# A nanobody against a nucleotidyltransferase-like protein

Let us begin with an isoleucine. It sat on a strand of our target, a nucleotidyltransferase-like protein from Bacteroidia, where two loops of the starting nanobody, CDR2 and CDR3, came together. Every structure and binding effect described here was predicted by computation, and none was measured in a laboratory.

The target sequence: MNKDVLFKEIVNILKKRGVEKAVLFGSFSYGKPNAESDIDLLAIKNIPEEEVRKLRIEIKKDLWVNLKSEKRAFDVIVDSEARMRRRIALGDKFYDEILNKGKILYEQ

The starting nanobody, 116 residues long: QLQLVESGGGLVQAGGSMRLSCAASGTDRVVPNGWHRQAPGKQRELVAKIIFSYTYYDDSVKGRFTISRDNTKNTVYLQMNSLKVEDTAVYYCAANELGSVDFAYWGQGTQVTVSS

A model of the two together, with the target as the first chain:
Amino acid sequence: MNKDVLFKEIVNILKKRGVEKAVLFGSFSYGKPNAESDIDLLAIKNIPEEEVRKLRIEIKKDLWVNLKSEKRAFDVIVDSEARMRRRIALGDKFYDEILNKGKILYEQ
Amino acid sequence: QLQLVESGGGLVQAGGSMRLSCAASGTDRVVPNGWHRQAPGKQRELVAKIIFSYTYYDDSVKGRFTISRDNTKNTVYLQMNSLKVEDTAVYYCAANELGSVDFAYWGQGTQVTVSS
């Protein structure tokens, strides 16, 4: 699948689930991906913490169903902007790296 | 047609201030969100980046430079204060294309020269 088409479909899937902002990170953003590389996505939606796991599972399922021809794993992080902001303020290097090196897929 | 239009730059005395801007026109799929610089004989380096409301600064410019963005004009700004001779470089606007991973856009660059 052409990369431009692939990432447009990813954006459509995330938007359908009400994801407000999305960032691509990992090797597809700032590395050299190969045929076995995962696609790493940060999906931001303002939802309670107890709903995060359900949304993550739903997004991963939608990605698998709609993009199974890609034969590639998706790593999806789901969080609210408020929780992400708090983690960054407490010194979370993981979120800081994602925002520093990542690429914006979209912002509502 | 996509255009990244950089403005600002020029000659300034040490301790002075300067503001750079970079606007993307012709499409809303390209988002200017960063500034890099390249001094003579050195590699291009990240100076500042803004994603959503989050900002990143190289340690050498923290407290002196401020990146900001006007989404309605699709424009990114770099306010540079307390300029030092070592800030002398060509400054490049960097933009990310929404929904694309292999593609980044660069401005043509603008010279900033800080004299002592």
């Amino acid at each position: 699948m052409n990369k431009d088409v692939l990432f447009k479909e990813i954006v459509n899937i995330l938007k359908k689930r009400g994801v407000e902002k999305a960032v691509l990170f990992g090797s597809f953003s700032y590395g050299k991906p190969n045929a076995e590389s995962d696609i790493d996505l940060l999906a931001i939606k303002n939802i309670p913490e107890e709903e995060v796991r359900k949304l993550r599972i739903e997004i991963k399922k939608d990605l698998w169903v709609n993009l199974k021809s890609e034969k590639r794993a998706f790593d999806v992080i789901v969080d609210s902007e408020a929780r992400m902001r708090r983690r960054i303020a407490l010194g979370d290097k993981f979120y800081d790296e994602i925002l520093n090196k990542g690429k914006i897929l979209y912002e509502q | 047609q996509l255009q990244l239009v950089e403005s600002g730059g020029g000659l300034v005395q040490a301790g002075g201030s300067m503001r750079l801007s970079c606007a993307a026109s012709g499409t809303d799929r390209v988002v200017p969100n960063g500034w890099h610089r390249q001094a003579p004989g050195k590699q291009r380096e990240l100076v500042a980046k803004i994603i959503f409301s989050y900002t990143y600064y190289d340690d050498s410019v923290k407290g002196r430079f401020t990146i900001s963005r006007d989404n309605t004009k699709n424009t990114v700004y770099l306010q540079m204060n307390s300029l030092k001779v070592e800030d002398t470089a060509v400054y490049y606007c960097a933009a990310n294309e929404l929904g694309s991973v292999d593609f980044a856009y660069w401005g043509q660059g603008t010279q900033v020269t800080v004299s002592s």

Numbering runs sequentially along each chain, without an antibody scheme, which makes our isoleucine target I104. The binder's I51, F52 and L98 lay against it, and binder N96 hydrogen-bonded to its backbone. From there CDR2 extended toward the target helices carrying I88 and L99, and CDR3 toward the helix carrying K3 and F7. Each round made replacements in the current lead, the best design up to that point, and was judged against it.

## The central strand and its flanking helices

Round 1 tried Y56Q + L98F, and relative to the starting design, the variant was predicted to bind worse. Binder Y56 had rested against target N100, and L98 against target I104. The variant could not be placed reliably on the target, so there were no new contacts to inspect, and neither replacement could be singled out.

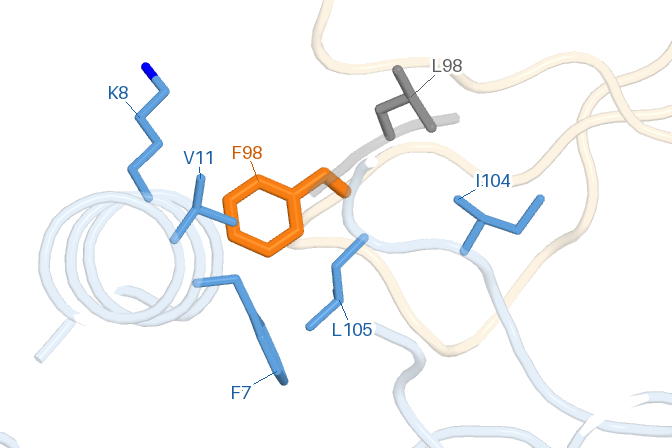
L98F near target F7, I104 and L105, with the old side chain in gray, the new one in orange and target residues in blue. Only one of the repeated predictions is pictured each time, with dashes for its possible hydrogen bonds; the description keeps to bonds found in a majority of the models.

In round 2, I51T + Y54R produced much looser predicted binding. Binder I51 had touched target L99 and I104, while Y54 had lain across target E81, M84, R85, I88 and L99. No dependable bound structure emerged. Both replacements put more polar groups against largely hydrophobic surfaces, which may explain the loss.

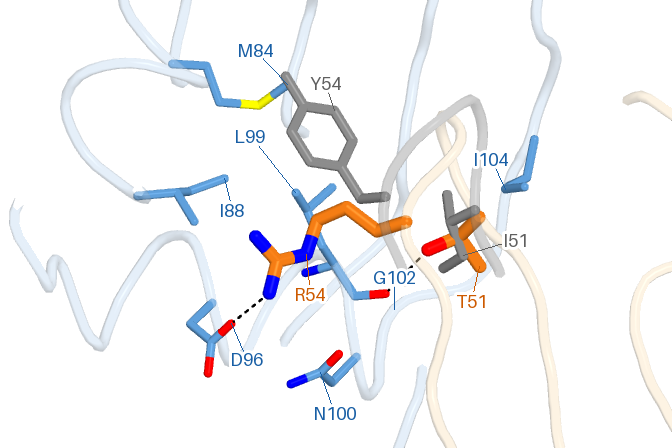
I51T + Y54R, with target M84, I88, L99 and I104.

With I51M installed in round 3, the nanobody was modelled as a roughly equivalent binder. Methionine kept the contacts with target L99 and I104 and also reached V23, G102 and K103. Touching more of the target brought no evident gain, and the starting design remained the current lead.

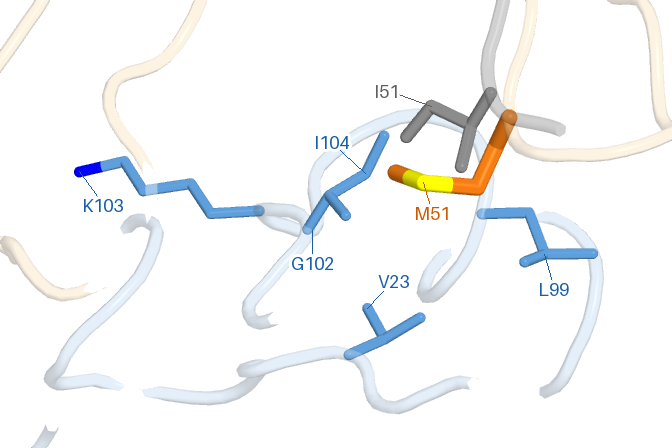
I51M among target V23, L99, G102, K103 and I104.

Round 4, G99W + S100M, rendered the nanobody a weaker binder in the prediction. In CDR3, G99 had made a backbone-to-backbone hydrogen bond with target L105, and S100 had only grazed target D4 and K103. The variant's position was uncertain. Glycine lets backbones approach closely, so tryptophan may have crowded this spot, although the methionine could also have contributed.

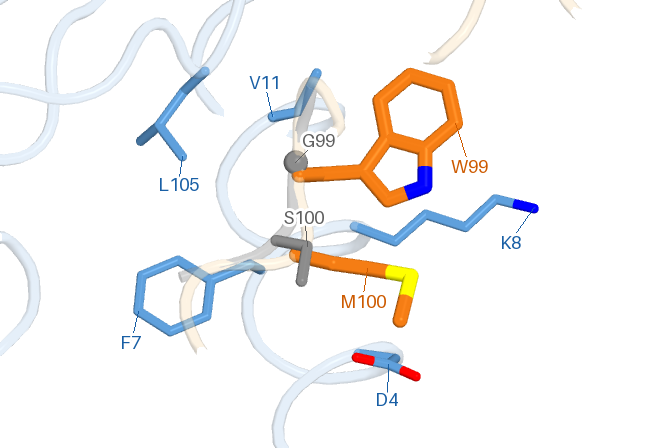
G99W + S100M near target D4, F7, K8, V11 and L105.

Round 5 took Y54R alone, which was computed to be detrimental to binding. No trustworthy arrangement replaced the tyrosine's contacts along the target helices. Arginine might seem a natural partner for target E81, but a flexible, charged chain was probably a poor substitute for a ring beside target M84, I88 and L99. The starting design still stood.

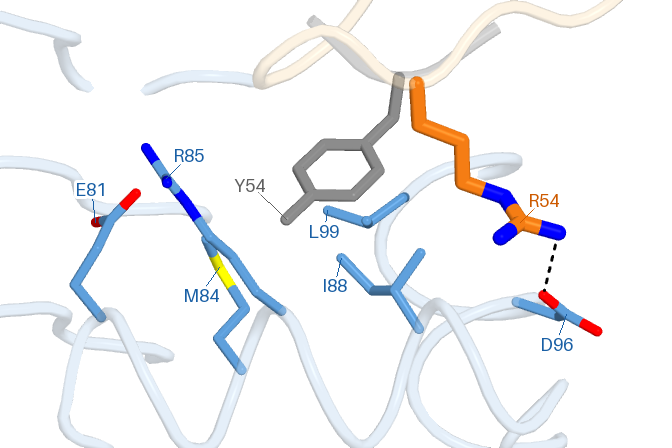
Y54R beside target E81, M84, R85, I88 and L99.

## Around target K103 and L99

Round 6 combined I51M + A104D, and this design was predicted to bind better than the current lead. Methionine again spread over target V23, L99, G102, K103 and I104. In CDR3, where A104 had made no lasting contact, aspartate formed a salt bridge with target K103. Meanwhile binder Y54 gained a hydrogen bond to target D96 and lost contact with target M84 and R85.

Since I51M alone had been neutral, the gain pointed to A104D, by itself or together with the methionine, though it did not establish that charge was the reason. Both replacements were carried forward.

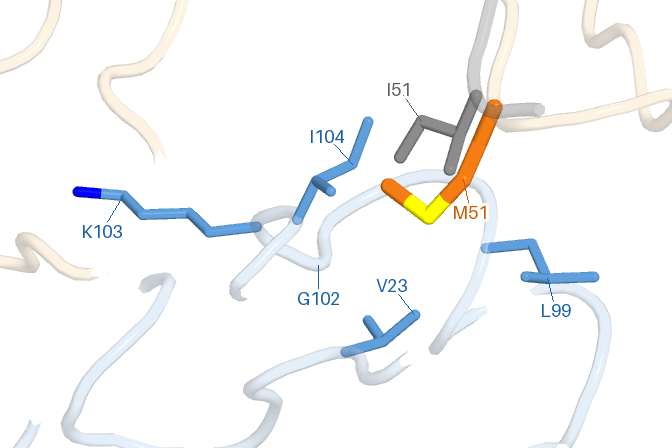
I51M with target V23, L99 and the stretch from G102 to I104.

In round 7, M51F + G99F gave far looser computed binding than the new lead. Binder M51 had fitted between target V23, L99 and I104, and G99 had bonded to the backbone of target L105. The model offered no reliable complex. A rigid ring may have been too bulky at either position, or at both.

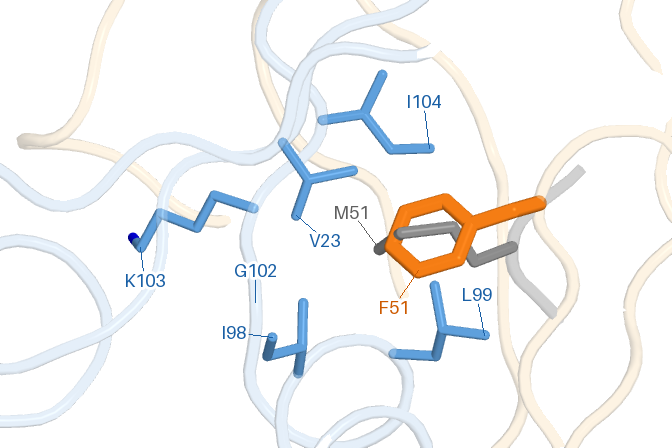
M51F surrounded by target V23, I98, L99 and I104.

With N96W + V101Y in round 8, the nanobody was expected to be a far inferior binder. Binder N96 had touched target K103 and bonded to the backbone of I104. Binder V101 had nestled against target F7 and L24, with a backbone hydrogen bond to K103. Again the binding geometry was unresolved, so crowding by the larger rings was only a plausible guess.

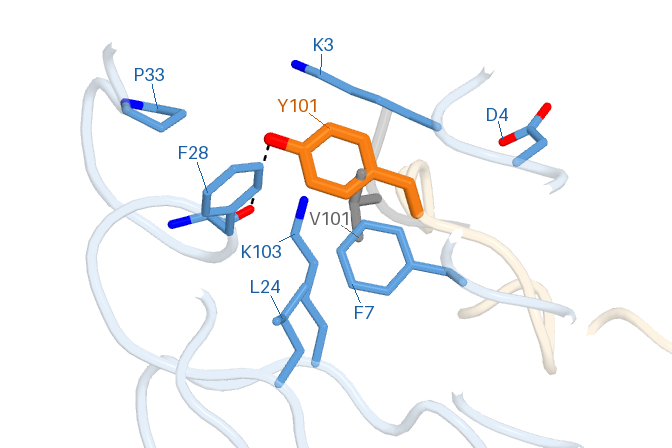
V101Y near target K3, F7, L24, F28 and K103.

Round 9, Y54F, made the nanobody more potent in predicted binding. Tyrosine had touched target I88 and L99 and hydrogen-bonded to D96. Phenylalanine gave up that bond, kept I88 and L99, and recovered contact with target E81, M84 and R85. The likely lesson was that this patch, which can include the carbon stems of charged residues, preferred a ring without a hydroxyl. F54 joined the current lead.

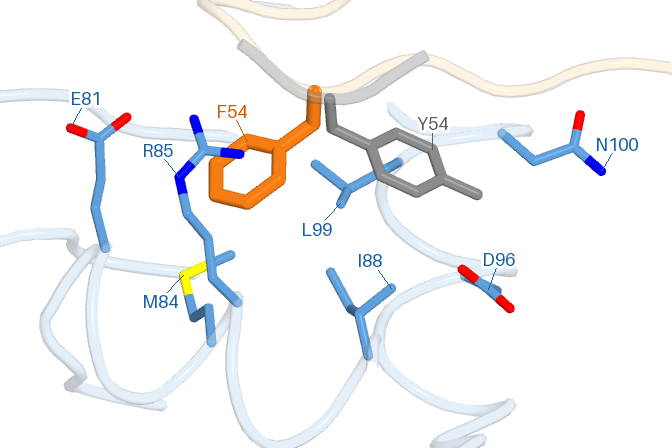
Y54F against target E81, M84, R85, I88, D96 and L99.

## CDR3 along the target strand

Round 10 tested E97V, which was predicted to be about neutral for binding and was not kept. The glutamate had only brushed target I104, and valine found no regular partner. Elsewhere, binder N96 gained contact with target I104, while G99 lost its hydrogen bond to target L105, suggesting that this bond was not indispensable.

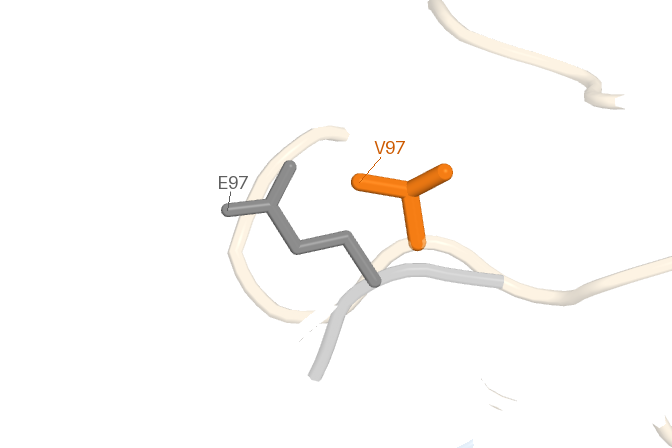
E97V in the binder, with no target residue close enough to be drawn.

Round 11 brought P32Q + N96Q + F103S, and relative to the current lead, the design was computed to bind better. Binder positions 32 and 103 had no persistent target contact before or after. Q96 preserved the hydrogen bond to the backbone of target I104 and also leaned against K103 and I104. Binder Y56 gained contact with target L99, and K49 lost its bond to the backbone of target G102.

Glutamine's extra reach was a tempting explanation, but the other replacements could have helped by reshaping the loops. All three went forward.

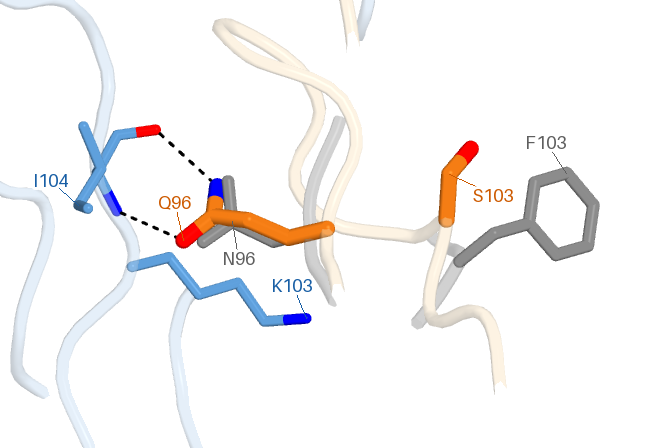
N96Q + F103S, shown with target K103 and I104.

In round 12, V101F + D102H + D104Y produced looser modelled binding. Binder F101 retained valine's contacts and added target K3 and a backbone hydrogen bond to D4. However, the salt bridges from binder D102 to target K3 and from binder D104 to target K103 disappeared, leaving histidine skimming K103 and tyrosine resting on it. Binder Y56 and G99 also lost their links to target L99 and L105. Removing both negative charges beside these lysines may have hurt, though no single replacement was isolated.

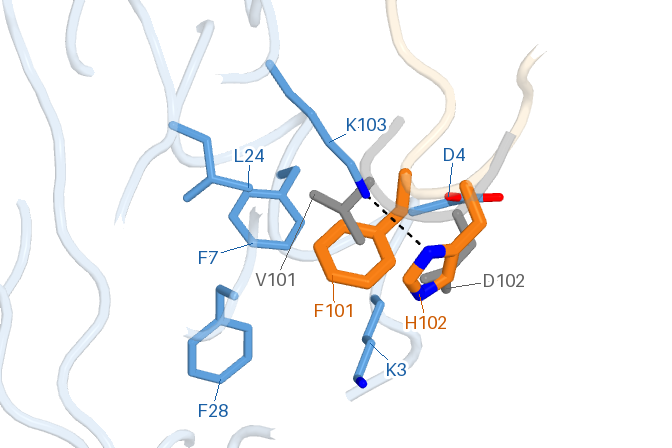
V101F + D102H near target K3, D4, F7, L24 and K103.

With D104Q alone in round 13, the nanobody was predicted to be an essentially equivalent binder. The salt bridge to target K103 vanished, and glutamine made no stable contact in its place. So that bridge apparently mattered little in this design, and the contacts left the gain in round 6 unexplained. The current lead kept D104.

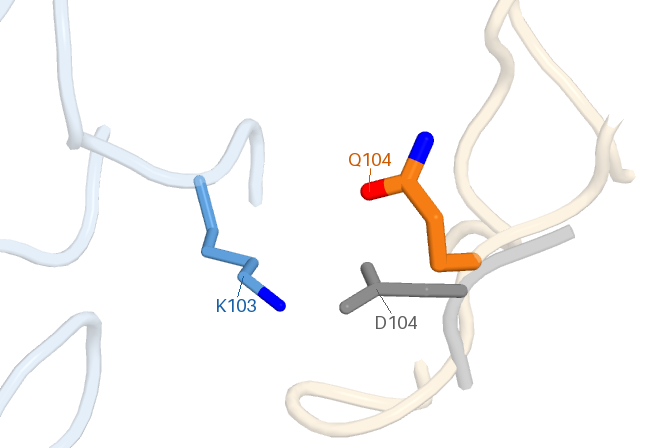
D104Q beside target K103.

## CDR2 and the rim of the interface

Round 14, F52L, weakened the nanobody's expected binding. Phenylalanine had spanned K21, V23, I44, I104 and E107 on the target's strands, whereas leucine no longer reached V23 or I44. Binder V31 and S53 picked up contacts with target I104 and E81, while Y56 and G99 lost theirs with target L99 and L105. The smaller side chain probably left this hydrophobic patch underfilled.

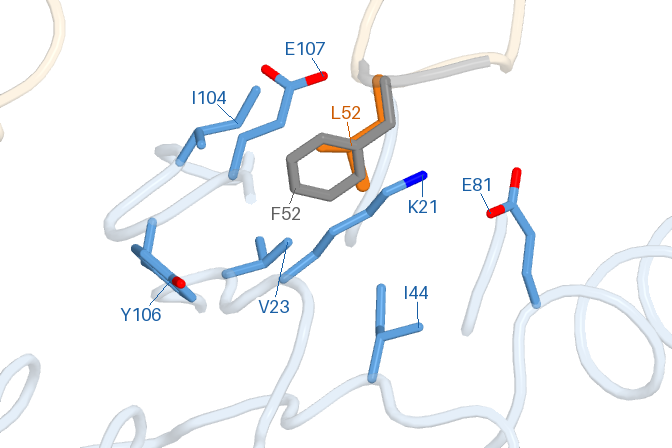
F52L among target K21, V23, I44, I104 and E107.

Round 15, R29F + T55V + D104G, was predicted to be strongly detrimental. Binder position 29 made no consistent contact either way, position 55 lost a faint touch on target L99, and glycine removed the bridge to target K103. Binder Y56 also lost target L99, although K49 and S53 gained hydrogen bonds. Given round 13, these contacts did not explain so large a drop. A change in loop shape or flexibility was one possibility.

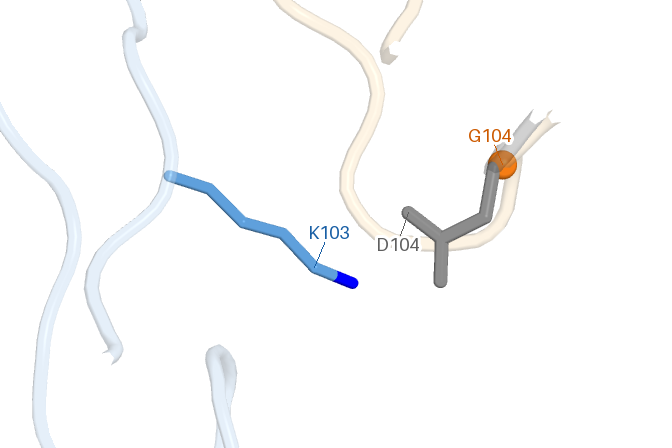
D104G beside target K103.

Round 16 tried F54Y, and relative to the current lead, the variant was predicted to bind far worse. Tyrosine kept all of phenylalanine's neighbours and added hydrogen bonds to target E81 and to the backbones of E81 and R85. Elsewhere, binder V31 gained target I104 and Y56 lost target L99.

The direction agreed with round 9, though the contacts hardly explained the size. A hydroxyl must shed water to enter an interface, and its new bonds may not have repaid that cost.

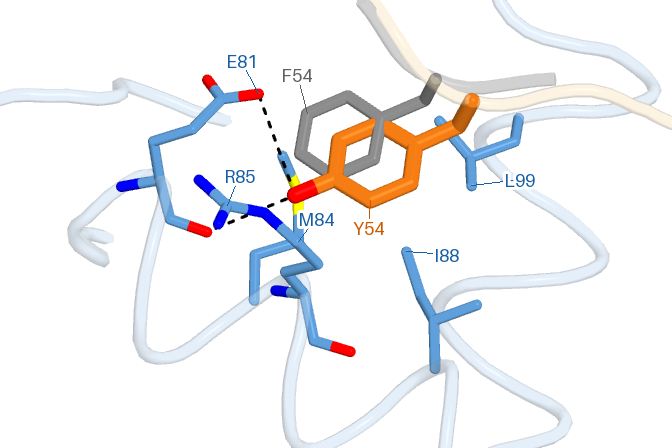
F54Y against target E81, M84, R85, I88 and L99.

In round 17, V31L + S53I + S100G led to much looser computed binding. Binder L31 settled against target I104, which valine had scarcely reached, and G100 lost serine's glancing contacts with target D4 and K103. Binder S53 had hydrogen-bonded to target R85 through both side chain and backbone, whereas isoleucine simply lay against target E81. Losing those bonds was a plausible cause, but a more flexible CDR3 or the larger residue in CDR1 could have shared the blame.

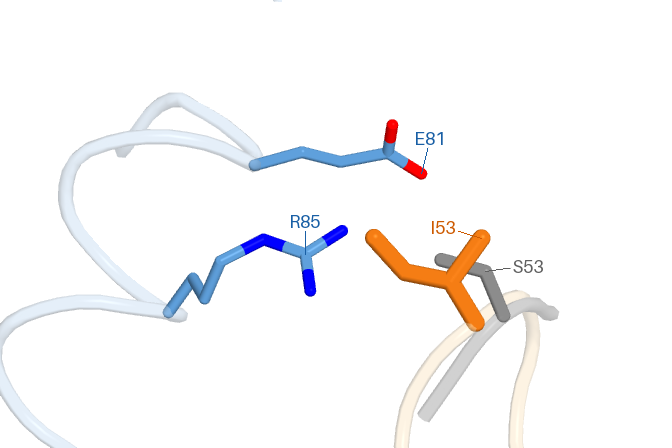
S53I near target E81 and R85.

With S53T + Y56W in round 18, the nanobody was modelled as a comparable binder. Threonine retained a hydrogen bond to target R85, though the backbone bond went. Tryptophan stayed against target L99 and N100 and hydrogen-bonded to D96, which tyrosine had merely touched. Keeping a hydroxyl and an aromatic ring seemed sufficient, and the current lead was unchanged.

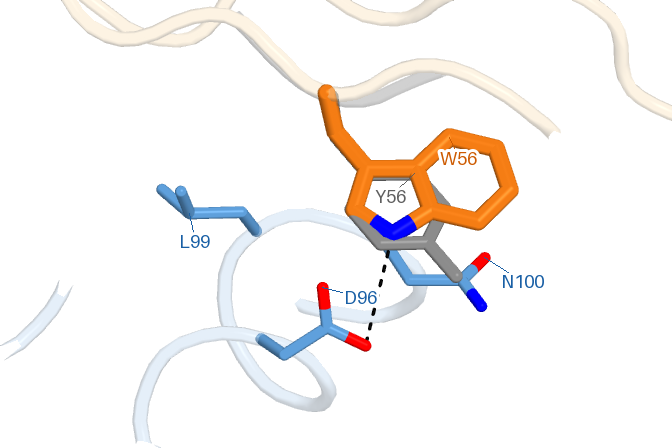
Y56W beside target D96, L99 and N100.

## The whole interface

The best design was the one from round 11, carrying P32Q + I51M + Y54F + N96Q + F103S + A104D. It was predicted to bind far better than the start, with a confidently modelled interface.

Its sequence: QLQLVESGGGLVQAGGSMRLSCAASGTDRVVQNGWHRQAPGKQRELVAKIMFSFTYYDDSVKGRFTISRDNTKNTVYLQMNSLKVEDTAVYYCAAQELGSVDSDYWGQGTQVTVSS

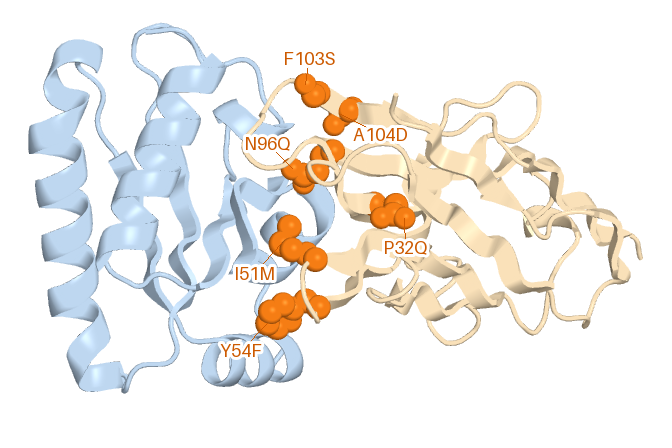
The final complex, with the target in pale blue, the binder in pale orange and the side chains that differ from the start as orange spheres.

So what did this target want? In CDR2, the predictions favored phenylalanine at 52, reaching target V23 and I44, and phenylalanine at 54, against target M84, I88 and L99. Around them they accepted methionine or isoleucine at binder position 51, a small hydroxyl side chain at 53 facing target R85, and an aromatic ring at 56.

In CDR3, the favored design had glutamine at 96 bonding to the backbone of target I104, leucine at 98, glycine at 99, and a compact valine at 101 against target F7 and L24. Its aspartates at 102 and 104 faced target lysines, although glutamine served about as well at 104.

The clearest things to avoid were leucine at binder position 52 and arginine or tyrosine at 54. More tentatively, because they came in combinations, the predictions disfavored large rings at 51, 96, 98, 99 and 101, new glycines in CDR3, and removing both aspartates. Above all, they favored well-fitted hydrophobic side chains around the target's central isoleucine and the neighbouring helices, where an extra hydrogen bond was no guarantee of a gain.